# Supplementary Note: Sequential substitutions in a two-helix minibinder

Target, the antitoxin SocA-like Panacea domain-containing protein from Bacteria: MVAYRQDRINNAICYFAAEHRRRAQKPAYQTYIYKYLALFDFRILQETGRPALDIGYDAYEKGPVPRHLYDTRATHRNRCYKLVPEGENSIIIEPSKRPNLEFFSAYEIEVMNELLERFAHPWITTDDLIEATHDITAWKRAWTSRGDRDKVPMSYEDNFEGLAKKTQENLSPAEESFIVHKSLKELSA

Starting design, a 63-residue minibinder: NTFFELLRQAFEAFMALLAAREETDDEEIREELIEALEALWEFYDELFEAFLKNRARRRRRRR

The predicted pose of the binder on its target:
């Protein structure tokens, strides 16, 4: 279970939005922020065995989408950022306060900054972010298995290929860490 | 490396505690084992952080 889960989610969104606006000289569209969240969360998962955010995603053709944030997009409220409609088709995320990065490790902040360095430029489009999310193993496995569906649930476990079939001596440190995380989450349920 | 070996030992201890919990029906003992698992998780988390820092330092030194 991720401590301070909601604060981490809200401040990650706030940080990505604030920094994207500053660096790219563009509004932080909700669609950009969804891709930043997925890239961050699955990068931390892959490297540490622990999700950074512990949220549910659905795999769409255009990449992972945070299910709860998407479903509540019309009514969602919090103290860190606002959802601002732009015309009929777009939502901008505006920071309401300075992001509080005390919820994140130095490594997590480094990963967020690496993503911003790669994608927060005036010439980067939503399609560039979508393409990057197509390299996420959990997305690829969920999307490949979709059949006729327009969206399919993703799981953090699917980001680790063959995990259930490995013996303990063949596990990487991140895979061991994930098993510990999953075991503790199951005990708390 | 030493951090990897320590992580493996902590992981094995975690799995052993899980197995011990499954071997008992006594609610008080099961709750005590949950507390031990949570304490071991906190230790494991700190150890994993040290592992990541050591790995990052080694990558920088090679450059």
């Amino acid at each position: 279970m991720v401590a301070y889960r909601q604060d981490r989610i809200n401040n990650a969104i706030c940080y990505f939005a604030a920094e994207h606006r500053r660096r790219a000289q563009k509004p932080a569209y909700q669609t950009y922020i969804y891709k930043y969240l997925a890239l961050f969360d699955f990068r931390i998962l892959q490297e540490t065995g622990r999700p950074a955010l512990d949220i549910g995603y659905d795999a769409y053709e255009k990449g992972p989408v945070p299910r709860h944030l998407y479903d509540t997009r019309a009514t969602h409220r919090n103290r860190c950022y606002k959802l601002v409609p732009e015309g009929e088709n777009s939502i901008i995320i505006e920071p309401s306060k300075r992001p509080n990065l005390e919820f994140f490790s130095a490594y997590e902040i480094e990963v967020m900054n690496e993503l911003l360095e790669r994608f927060a430029h005036p010439w980067i489009t939503t399609d560039d972010l979508i393409e990057a999310t197509h390299d996420i193993t959990a997305w690829k496995r969920a999307w490949t298995s979709r059949g006729d569906r327009d969206k399919v649930p993703m799981s953090y476990e699917d980001n680790f290929e063959g995990l259930a079939k490995k013996t303990q001596e063949n596990l990487s440190p991140a895979e061991e860490s994930f098993i510990v995380h999953k075991s503790l989450k199951e005990l708390s349920a | 490396n030493t951090f990897f070996e320590l992580l493996r030992q902590a992981f094995e201890a975690f799995m052993a505690l899980l197995a011990a919990r499954e071997e008992t029906d006594d609610e008080e003992i099961r709750e005590e084992l949950i507390e031990a698992l949570e304490a071991l998780w906190e230790f494991y988390d700190e150890l994993f952080e040290a592992f990541l820092k050591n790995r990052a330092r080694r990558r920088r030194r090679r450059r």

All structures here are computer models, and every change in binding is likewise a prediction, not a measurement.

## 1. Positions 4 and 11, helix 1

The first mutant carried methionine in place of Phe4 and leucine in place of Phe11. In the incumbent, here the starting design, Phe4 lay against target Pro173, while Phe11 touched target Gln168, Leu171, Glu176, Ile179 and Val180. The mutant was expected to be a much weaker binder, and the incumbent stayed. Its modelled placement was too uncertain to assign new contacts. Both substitutions removed an aromatic ring from a largely nonpolar area, a plausible but unseparated cause.

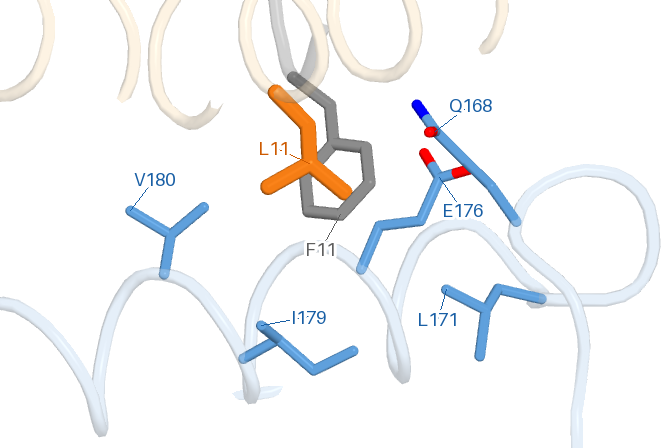
Leucine in place of Phe11, with the old side chain in gray, the new one in orange and target residues Gln168, Leu171, Glu176, Ile179 and Val180 in blue. Throughout, dashed lines are the polar contacts of just the one model drawn; the discussion ignores those that don't recur across predictions.

## 2. Positions 8 and 48, helices 1 and 2

Alanine replaced Arg8, and histidine replaced Phe48. Arg8 had formed a salt bridge with target Glu176 and a hydrogen bond to the backbone of target Leu171; Phe48 had rested on target Thr48, Pro173, Ala174 and Ser177. This was a poorer predicted binder than the incumbent, which was retained. No trustworthy pose emerged to show what the new residues did. Alanine cannot form a side-chain salt bridge, and histidine is more polar than phenylalanine, so either substitution may have contributed.

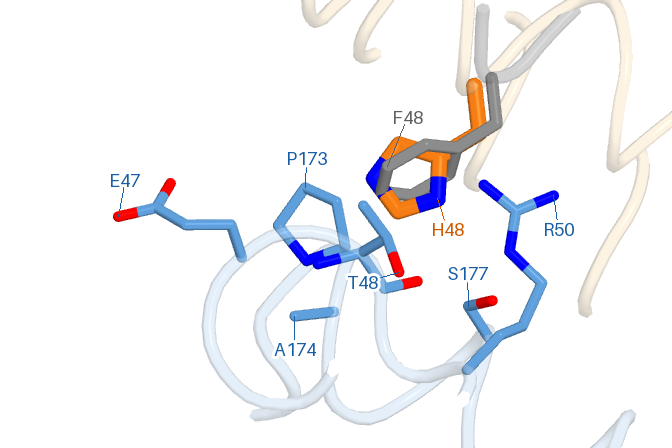
Histidine in place of Phe48, shown with target residues Glu47, Thr48, Arg50, Pro173, Ala174 and Ser177.

## 3. Position 52, helix 2

Here histidine stood in place of Leu52, whose side chain had contacted target Thr48. On its own, this substitution was expected to give a weaker binder, so the incumbent was unchanged. His52 made only marginal contact with target Glu47 and Thr48. Two neighboring interactions also disappeared: the hydrogen bond from Tyr44 to the backbone of target Ser177 and the salt bridge between Arg55 and target Glu47. Histidine's greater polarity may have suited this position less well than leucine's nonpolar side chain.

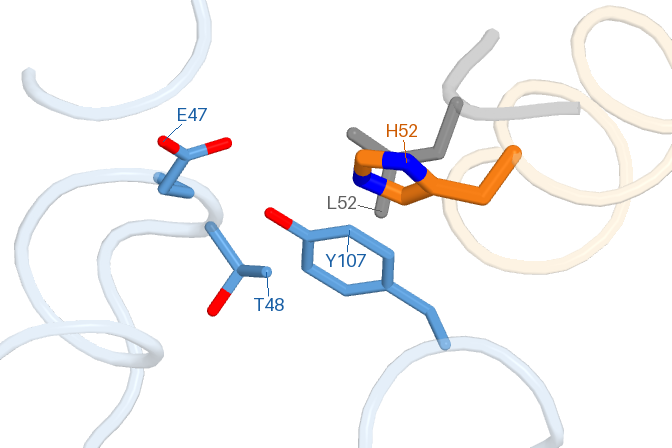
Histidine in place of Leu52, shown with target residues Glu47, Thr48 and Tyr107.

## 4. Positions 14 and 18, helix 1

Isoleucine replaced Phe14, which had covered target Val180, Ser183 and Leu184, and lysine replaced Leu18, which had only grazed target Ser183 and Leu187. The incumbent held its place, because the mutant was a poorer predicted binder. Its pose was not reliable enough to describe new contacts. A lysine charge near target Leu187 could be unfavorable, but the loss of the Phe14 ring cannot be excluded as a cause.

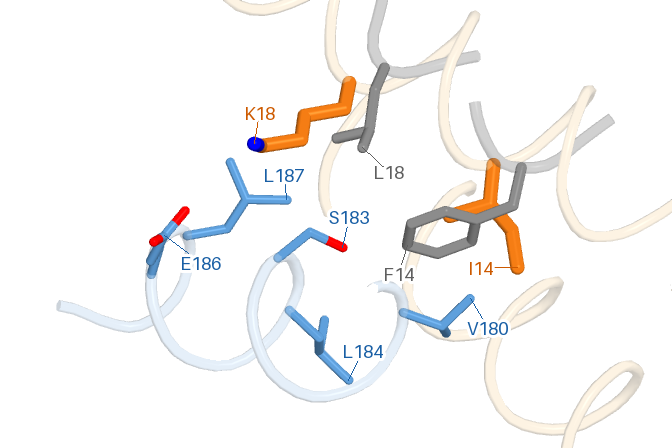
Isoleucine in place of Phe14 and lysine in place of Leu18, shown with target residues Val180, Ser183, Leu184, Glu186 and Leu187.

## 5. Positions 14 and 41, helices 1 and 2

This mutant had valine in place of Phe14 and arginine in place of Trp41. Phe14 had touched target Val180, Ser183 and Leu184; Trp41 had lain against target Arg50, Val180 and Leu184. Predicted binding was essentially level with the incumbent's, and the pair was not carried forward. Val14 kept only Val180, and Arg41 only Leu184. Elsewhere, Glu12 gained a hydrogen bond to target Gln168, and Arg59 a salt bridge with target Glu47. These polar gains may have offset the lost aromatic surface.

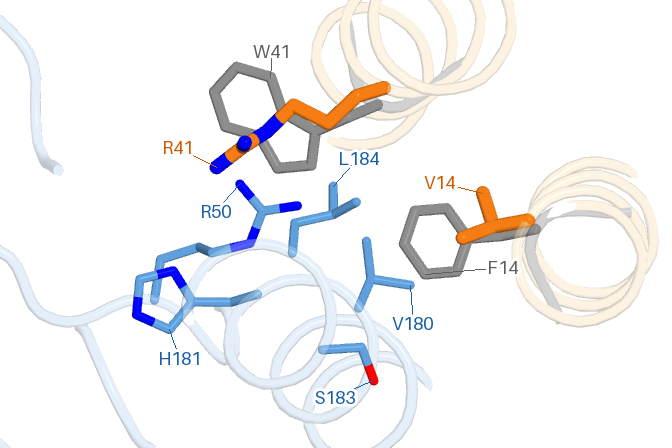
Arginine in place of Trp41 and valine in place of Phe14, shown with target residues Arg50, Val180, His181, Ser183 and Leu184.

## 6. Positions 8, 10, 14 and 41

Four substitutions were made in the starting design: alanine in place of Arg8, isoleucine in place of Ala10, valine in place of Phe14 and arginine in place of Trp41. Arg8 had paired with target Glu176, Ala10 had no steady contact, and Phe14 and Trp41 had shared target Val180 and Leu184.

The mutant was expected to be a much stronger binder and became the incumbent. The binder shifted on the target, bringing Leu7 against Pro173, Glu176 and Ser177. The backbone of Ala8 formed a hydrogen bond to target Gln168, Ile10 brushed Val180, and Val14 and Arg41 both met Leu184. Contacts from Tyr44 to Ser177 and from Phe48 to Pro173 were lost. New nonpolar contact through Leu7 may have helped, but the four contributions cannot be separated.

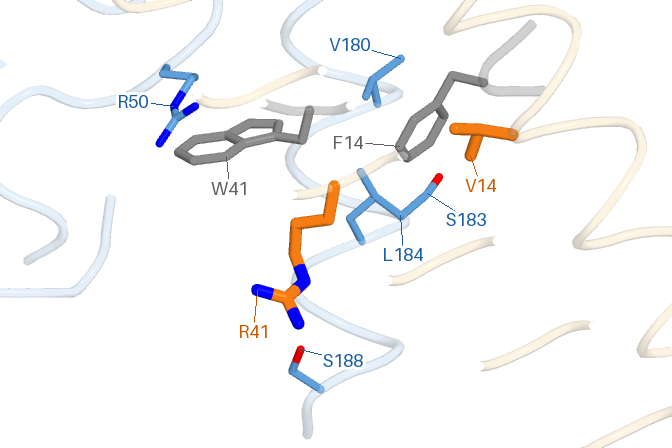
Arginine in place of Trp41 and valine in place of Phe14, shown with target residues Arg50, Val180, Ser183, Leu184 and Ser188.

## 7. Positions 11, 12, 52 and 55

Arginine replaced Phe11, isoleucine replaced Glu12, histidine replaced Leu52 and isoleucine replaced Arg55. Phe11 had spanned target Gln168, Leu171, Glu176, Ile179 and Val180; Glu12 had touched Gln168; Leu52 had met Ser105 and Tyr107; Arg55 had bonded with Glu47 and Tyr107.

The result was a much poorer predicted binder, and the incumbent remained. Arg11 gained a salt bridge with Glu176 but lost Val180. Ile12 had little contact with Gln168, His52 moved to Thr48, and Ile55 kept only Tyr107. Tyr44 regained Ser177, whereas Leu7 lost Pro173 and Glu176, and Met15 lost Ile179. Placing a charge at position 11, among nonpolar residues, is one possible cause among four substitutions.

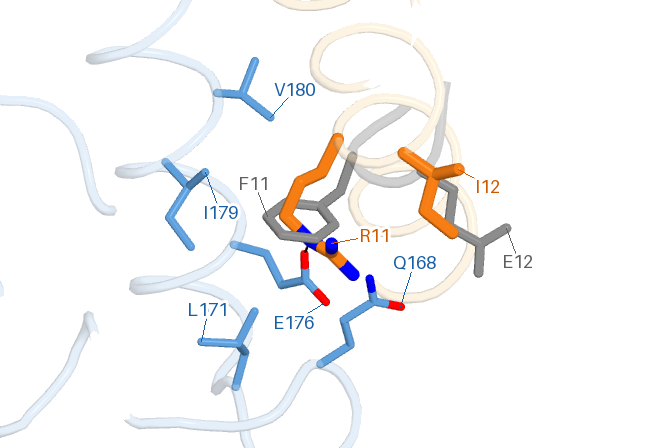
Arginine in place of Phe11 and isoleucine in place of Glu12, shown with target residues Gln168, Leu171, Glu176, Ile179 and Val180.

## 8. Position 55, helix 2

Isoleucine alone was placed at position 55. The Arg55 it replaced had formed a salt bridge with target Glu47 and had both touched and hydrogen-bonded target Tyr107. No appreciable change in binding was predicted, and the incumbent was kept. Ile55 retained contact with Tyr107 but lost both polar interactions. Nonpolar contact with the tyrosine may have compensated for them.

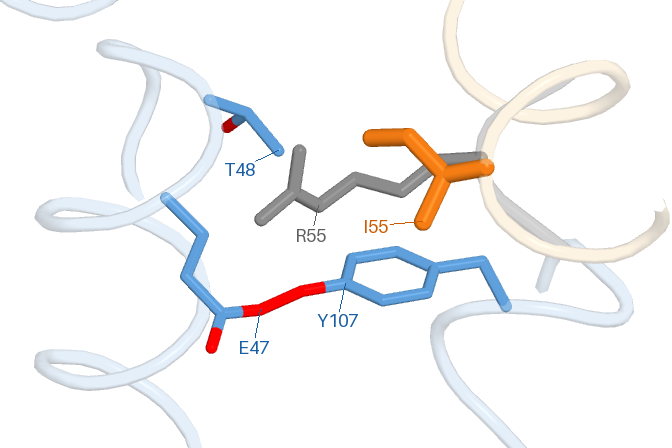
Isoleucine in place of Arg55, shown with target residues Glu47, Thr48 and Tyr107.

## 9. Position 51, helix 2

Methionine was substituted for Phe51, which had rested against target Thr48. The mutant was a better predicted binder and became the incumbent. Met51 itself made no steady contact. Tyr44 regained target Ser177, while Arg55 exchanged its salt bridge with target Glu47 for a hydrogen bond to that residue's backbone. These contacts do not clearly explain the improvement.

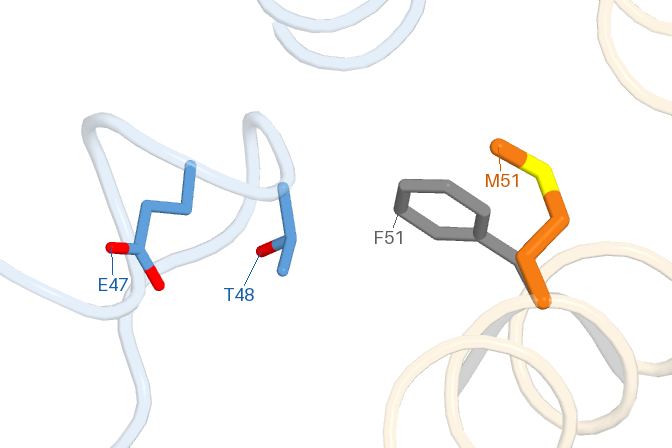
Methionine in place of Phe51, shown with target residues Glu47 and Thr48.

## 10. Positions 4 and 55, helices 1 and 2

Leucine replaced Phe4, which lay on target Pro173, and glutamine replaced Arg55, which touched target Tyr107 and hydrogen-bonded to the backbone of Glu47. Weaker binding was expected, leaving the incumbent in place. Leu4 still met Pro173 and Gln55 still met Tyr107, but the hydrogen bond to Glu47 was gone, as was Tyr44's contact with Ser177. Leucine's lack of an aromatic ring may have mattered, though the two substitutions were not separated.

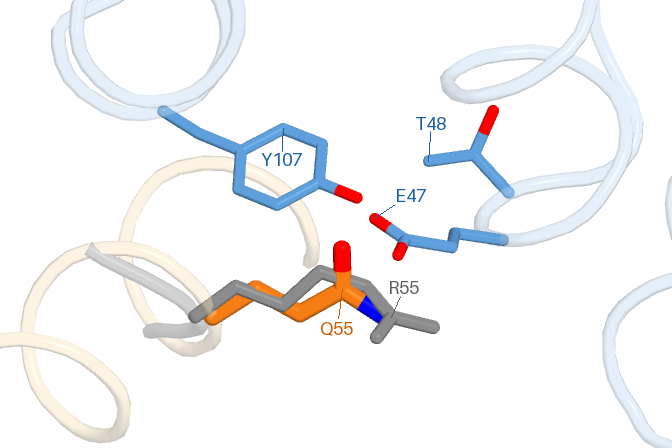
Glutamine in place of Arg55, shown with target residues Glu47, Thr48 and Tyr107.

## 11. Position 11, helix 1

Arginine in place of Phe11 was the sole substitution. Phe11 had contacted target Gln168, Leu171, Glu176, Ile179 and Val180. The mutant was expected to be a much weaker binder and was not carried forward. Arg11 nevertheless touched all five residues and added a salt bridge with Glu176. Ile10 gained Val180, and Arg60 gained a salt bridge with target Glu110. Against this, Ala8 lost its backbone hydrogen bond to Gln168, Glu12 lost contact with Gln168, and Met15 lost Ile179. A charged group beside Leu171, Ile179 and Val180 probably cost more than the salt bridge returned.

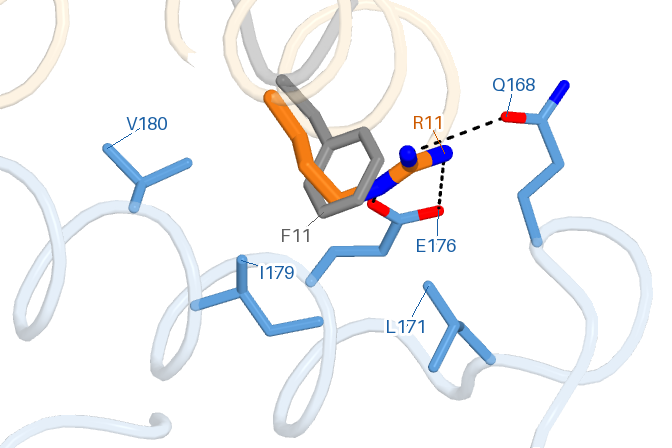
Arginine in place of Phe11 as a single substitution, shown with target residues Gln168, Leu171, Glu176, Ile179 and Val180.

## 12. Positions 11, 48, 55 and 60

This mutant combined arginine in place of Phe11, threonine in place of Phe48, isoleucine in place of Arg55 and histidine in place of Arg60. Phe11 had its five target contacts, Phe48 touched Thr48 and Arg50, Arg55 reached Glu47 and Tyr107, and Arg60 skimmed Ala106 and Glu110.

It was a poorer predicted binder, so the incumbent stood. Arg11 bonded with Gln168 and Glu176 but lost Leu171 and Val180. Thr48 kept only Arg50, Ile55 only Tyr107, and His60 a slight touch on Glu110. Phe4 and Ile10 gained contacts, while Leu7, Ala8 and Glu12 each lost one. The charge at position 11 is again a likely contributor.

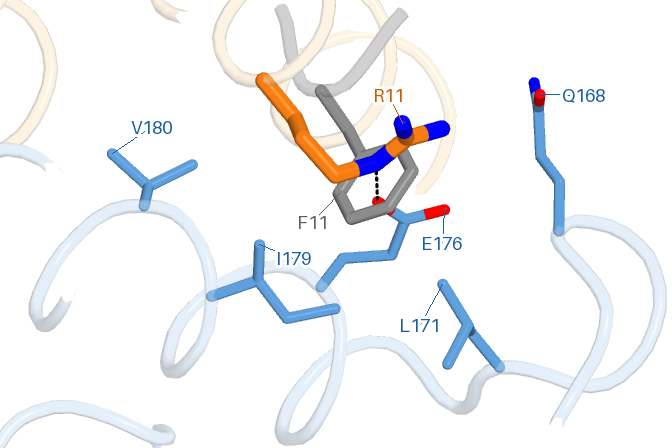
Arginine in place of Phe11 in the four-substitution mutant, shown with target residues Gln168, Leu171, Glu176, Ile179 and Val180.

## 13. Positions 37 and 48, helix 2

Isoleucine replaced Leu37, which sat against target Leu184 and Leu187, and aspartate replaced Phe48, which touched target Thr48 and Arg50. A much weaker binder was expected, and the incumbent was retained. No dependable pose was available. Aspartate could in principle attract Arg50, but it sacrifices the nonpolar bulk of phenylalanine; the role of Ile37 remains unknown.

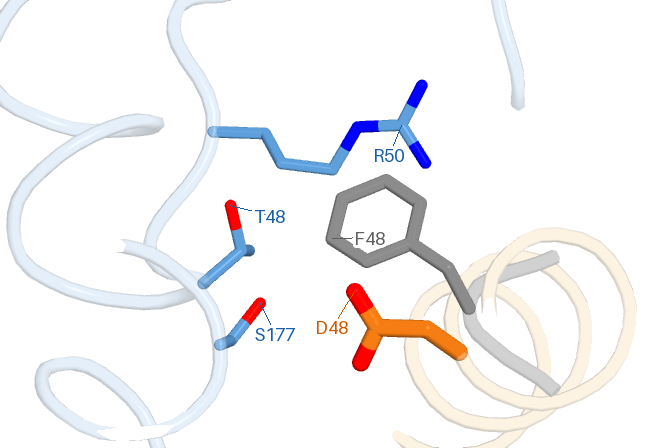
Aspartate in place of Phe48, laid onto the earlier design's pose, with target residues Thr48, Arg50 and Ser177.

## 14. Positions 48 and 56, helix 2

Glutamate took the place of Phe48, and arginine that of Ala56, which had contacted target Ala106 and Tyr107. Phe48 had been touching target Thr48 and Arg50. This too was a much poorer predicted binder, and it was set aside. The model again gave no dependable placement. Exchanging a nonpolar ring for a charge at position 48 may have hurt, but Arg56 could also have contributed.

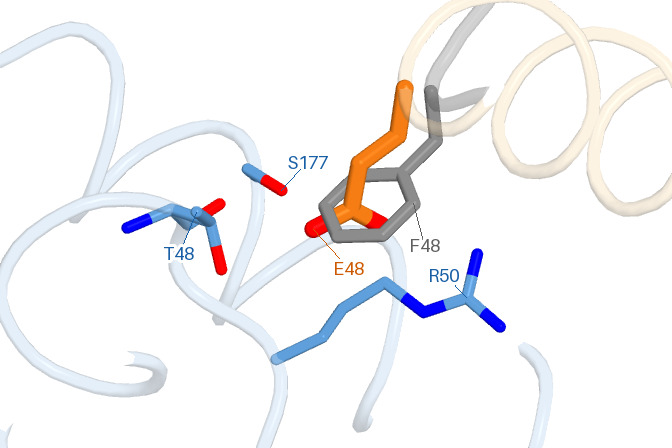
Glutamate in place of Phe48, laid onto the earlier design's pose, with target residues Thr48, Arg50 and Ser177.

## 15. Positions 12, 14, 21 and 37

Aspartate replaced Glu12, isoleucine replaced Val14, alanine replaced Arg21 and valine replaced Leu37. The old residues had touched target Gln168 (Glu12), Leu184 (Val14), Leu187 (Arg21), and Leu184 and Leu187 (Leu37).

Much weaker binding was expected, and the incumbent did not change. The binder shifted. Asp12 only skimmed Gln168, Ile14 moved to Val180, Ala21 had no steady contact, and Val37 lost Leu187. Leu7 lost Glu176 and Ser177, and Ala8 lost its backbone hydrogen bond to Gln168. Arg41 now touched Val180 and Arg50, with its like charge close to the latter. Shorter side chains at positions 12, 21 and 37 may have weakened the fit.

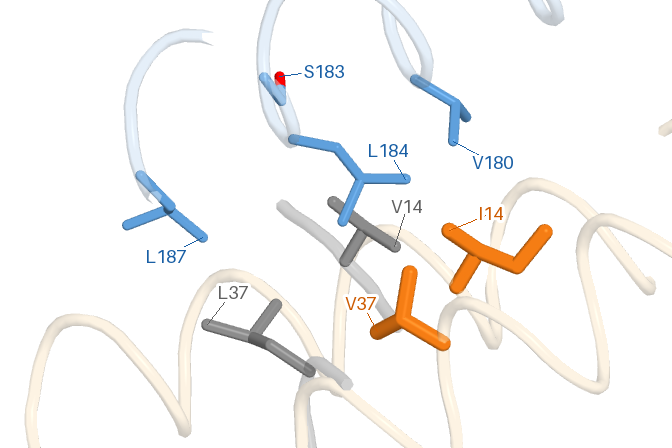
Isoleucine in place of Val14 and valine in place of Leu37, shown with target residues Val180, Ser183, Leu184 and Leu187.

## 16. Positions 48 and 56, helix 2

Methionine replaced Phe48, which had touched target Thr48 and Arg50, and tyrosine replaced Ala56, which had touched target Ala106 and Tyr107. The mutant was expected to be a stronger binder and became the incumbent. Met48 kept Arg50, and Tyr56 added Glu110 to the two contacts of Ala56. Glu49 gained a salt bridge with Arg50, and Leu52 gained Glu108. Leu7 lost Glu176, Ala8 its backbone hydrogen bond to Gln168, and Glu12 its contact with that residue. Tyrosine's larger aromatic surface may have helped, but the pair was not separated.

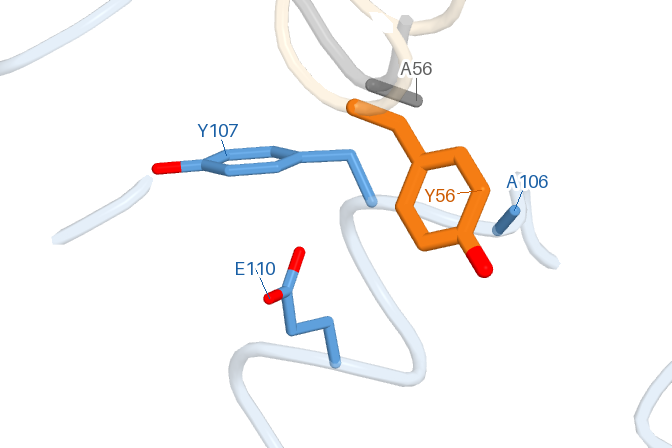
Tyrosine in place of Ala56, shown with target residues Ala106, Tyr107 and Glu110.

## Final design

The last incumbent was the best design overall, and was expected to bind much more strongly than the starting design: NTFFELLAQIFEAVMALLAAREETDDEEIREELIEALEALREFYDELMEAMLKNRYRRRRRRR

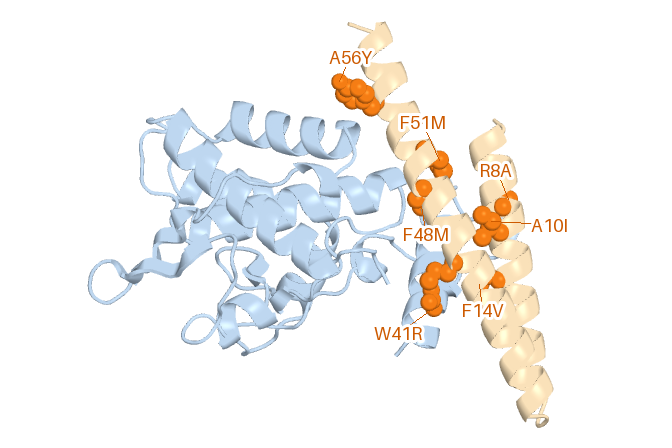
The whole final complex, with the target in pale blue, the binder in pale orange and the side chains that differ from the start as orange spheres.

## What this target wants from a binder

The predictions favor a nonpolar helix 1 face against target Pro173, Leu171, Ile179 and Val180. Phe11 is its clearest requirement: arginine alone was predicted to be much worse, despite a salt bridge. Phe4 also appears worth keeping, although its replacements were tested only in combinations. Valine is acceptable at position 14 in the final context, and Leu37 supplies nonpolar contact with Leu184 and Leu187.

On helix 2, leucine is favored over histidine at position 52, and methionine over phenylalanine at position 51. Position 48 appears to prefer an uncharged, nonpolar side chain, and position 56 a tyrosine, but neither was tested alone. Position 55 is more tolerant: isoleucine matched arginine when tested alone.

Charges are best placed at the edges, opposite a partner. In the final model, Asp45 and Glu49 pair with target Arg50, Arg59 with Glu114, and Arg63 with Glu110. The predictions advise against putting a charge into the nonpolar patch around position 11, or trimming several contact residues at once.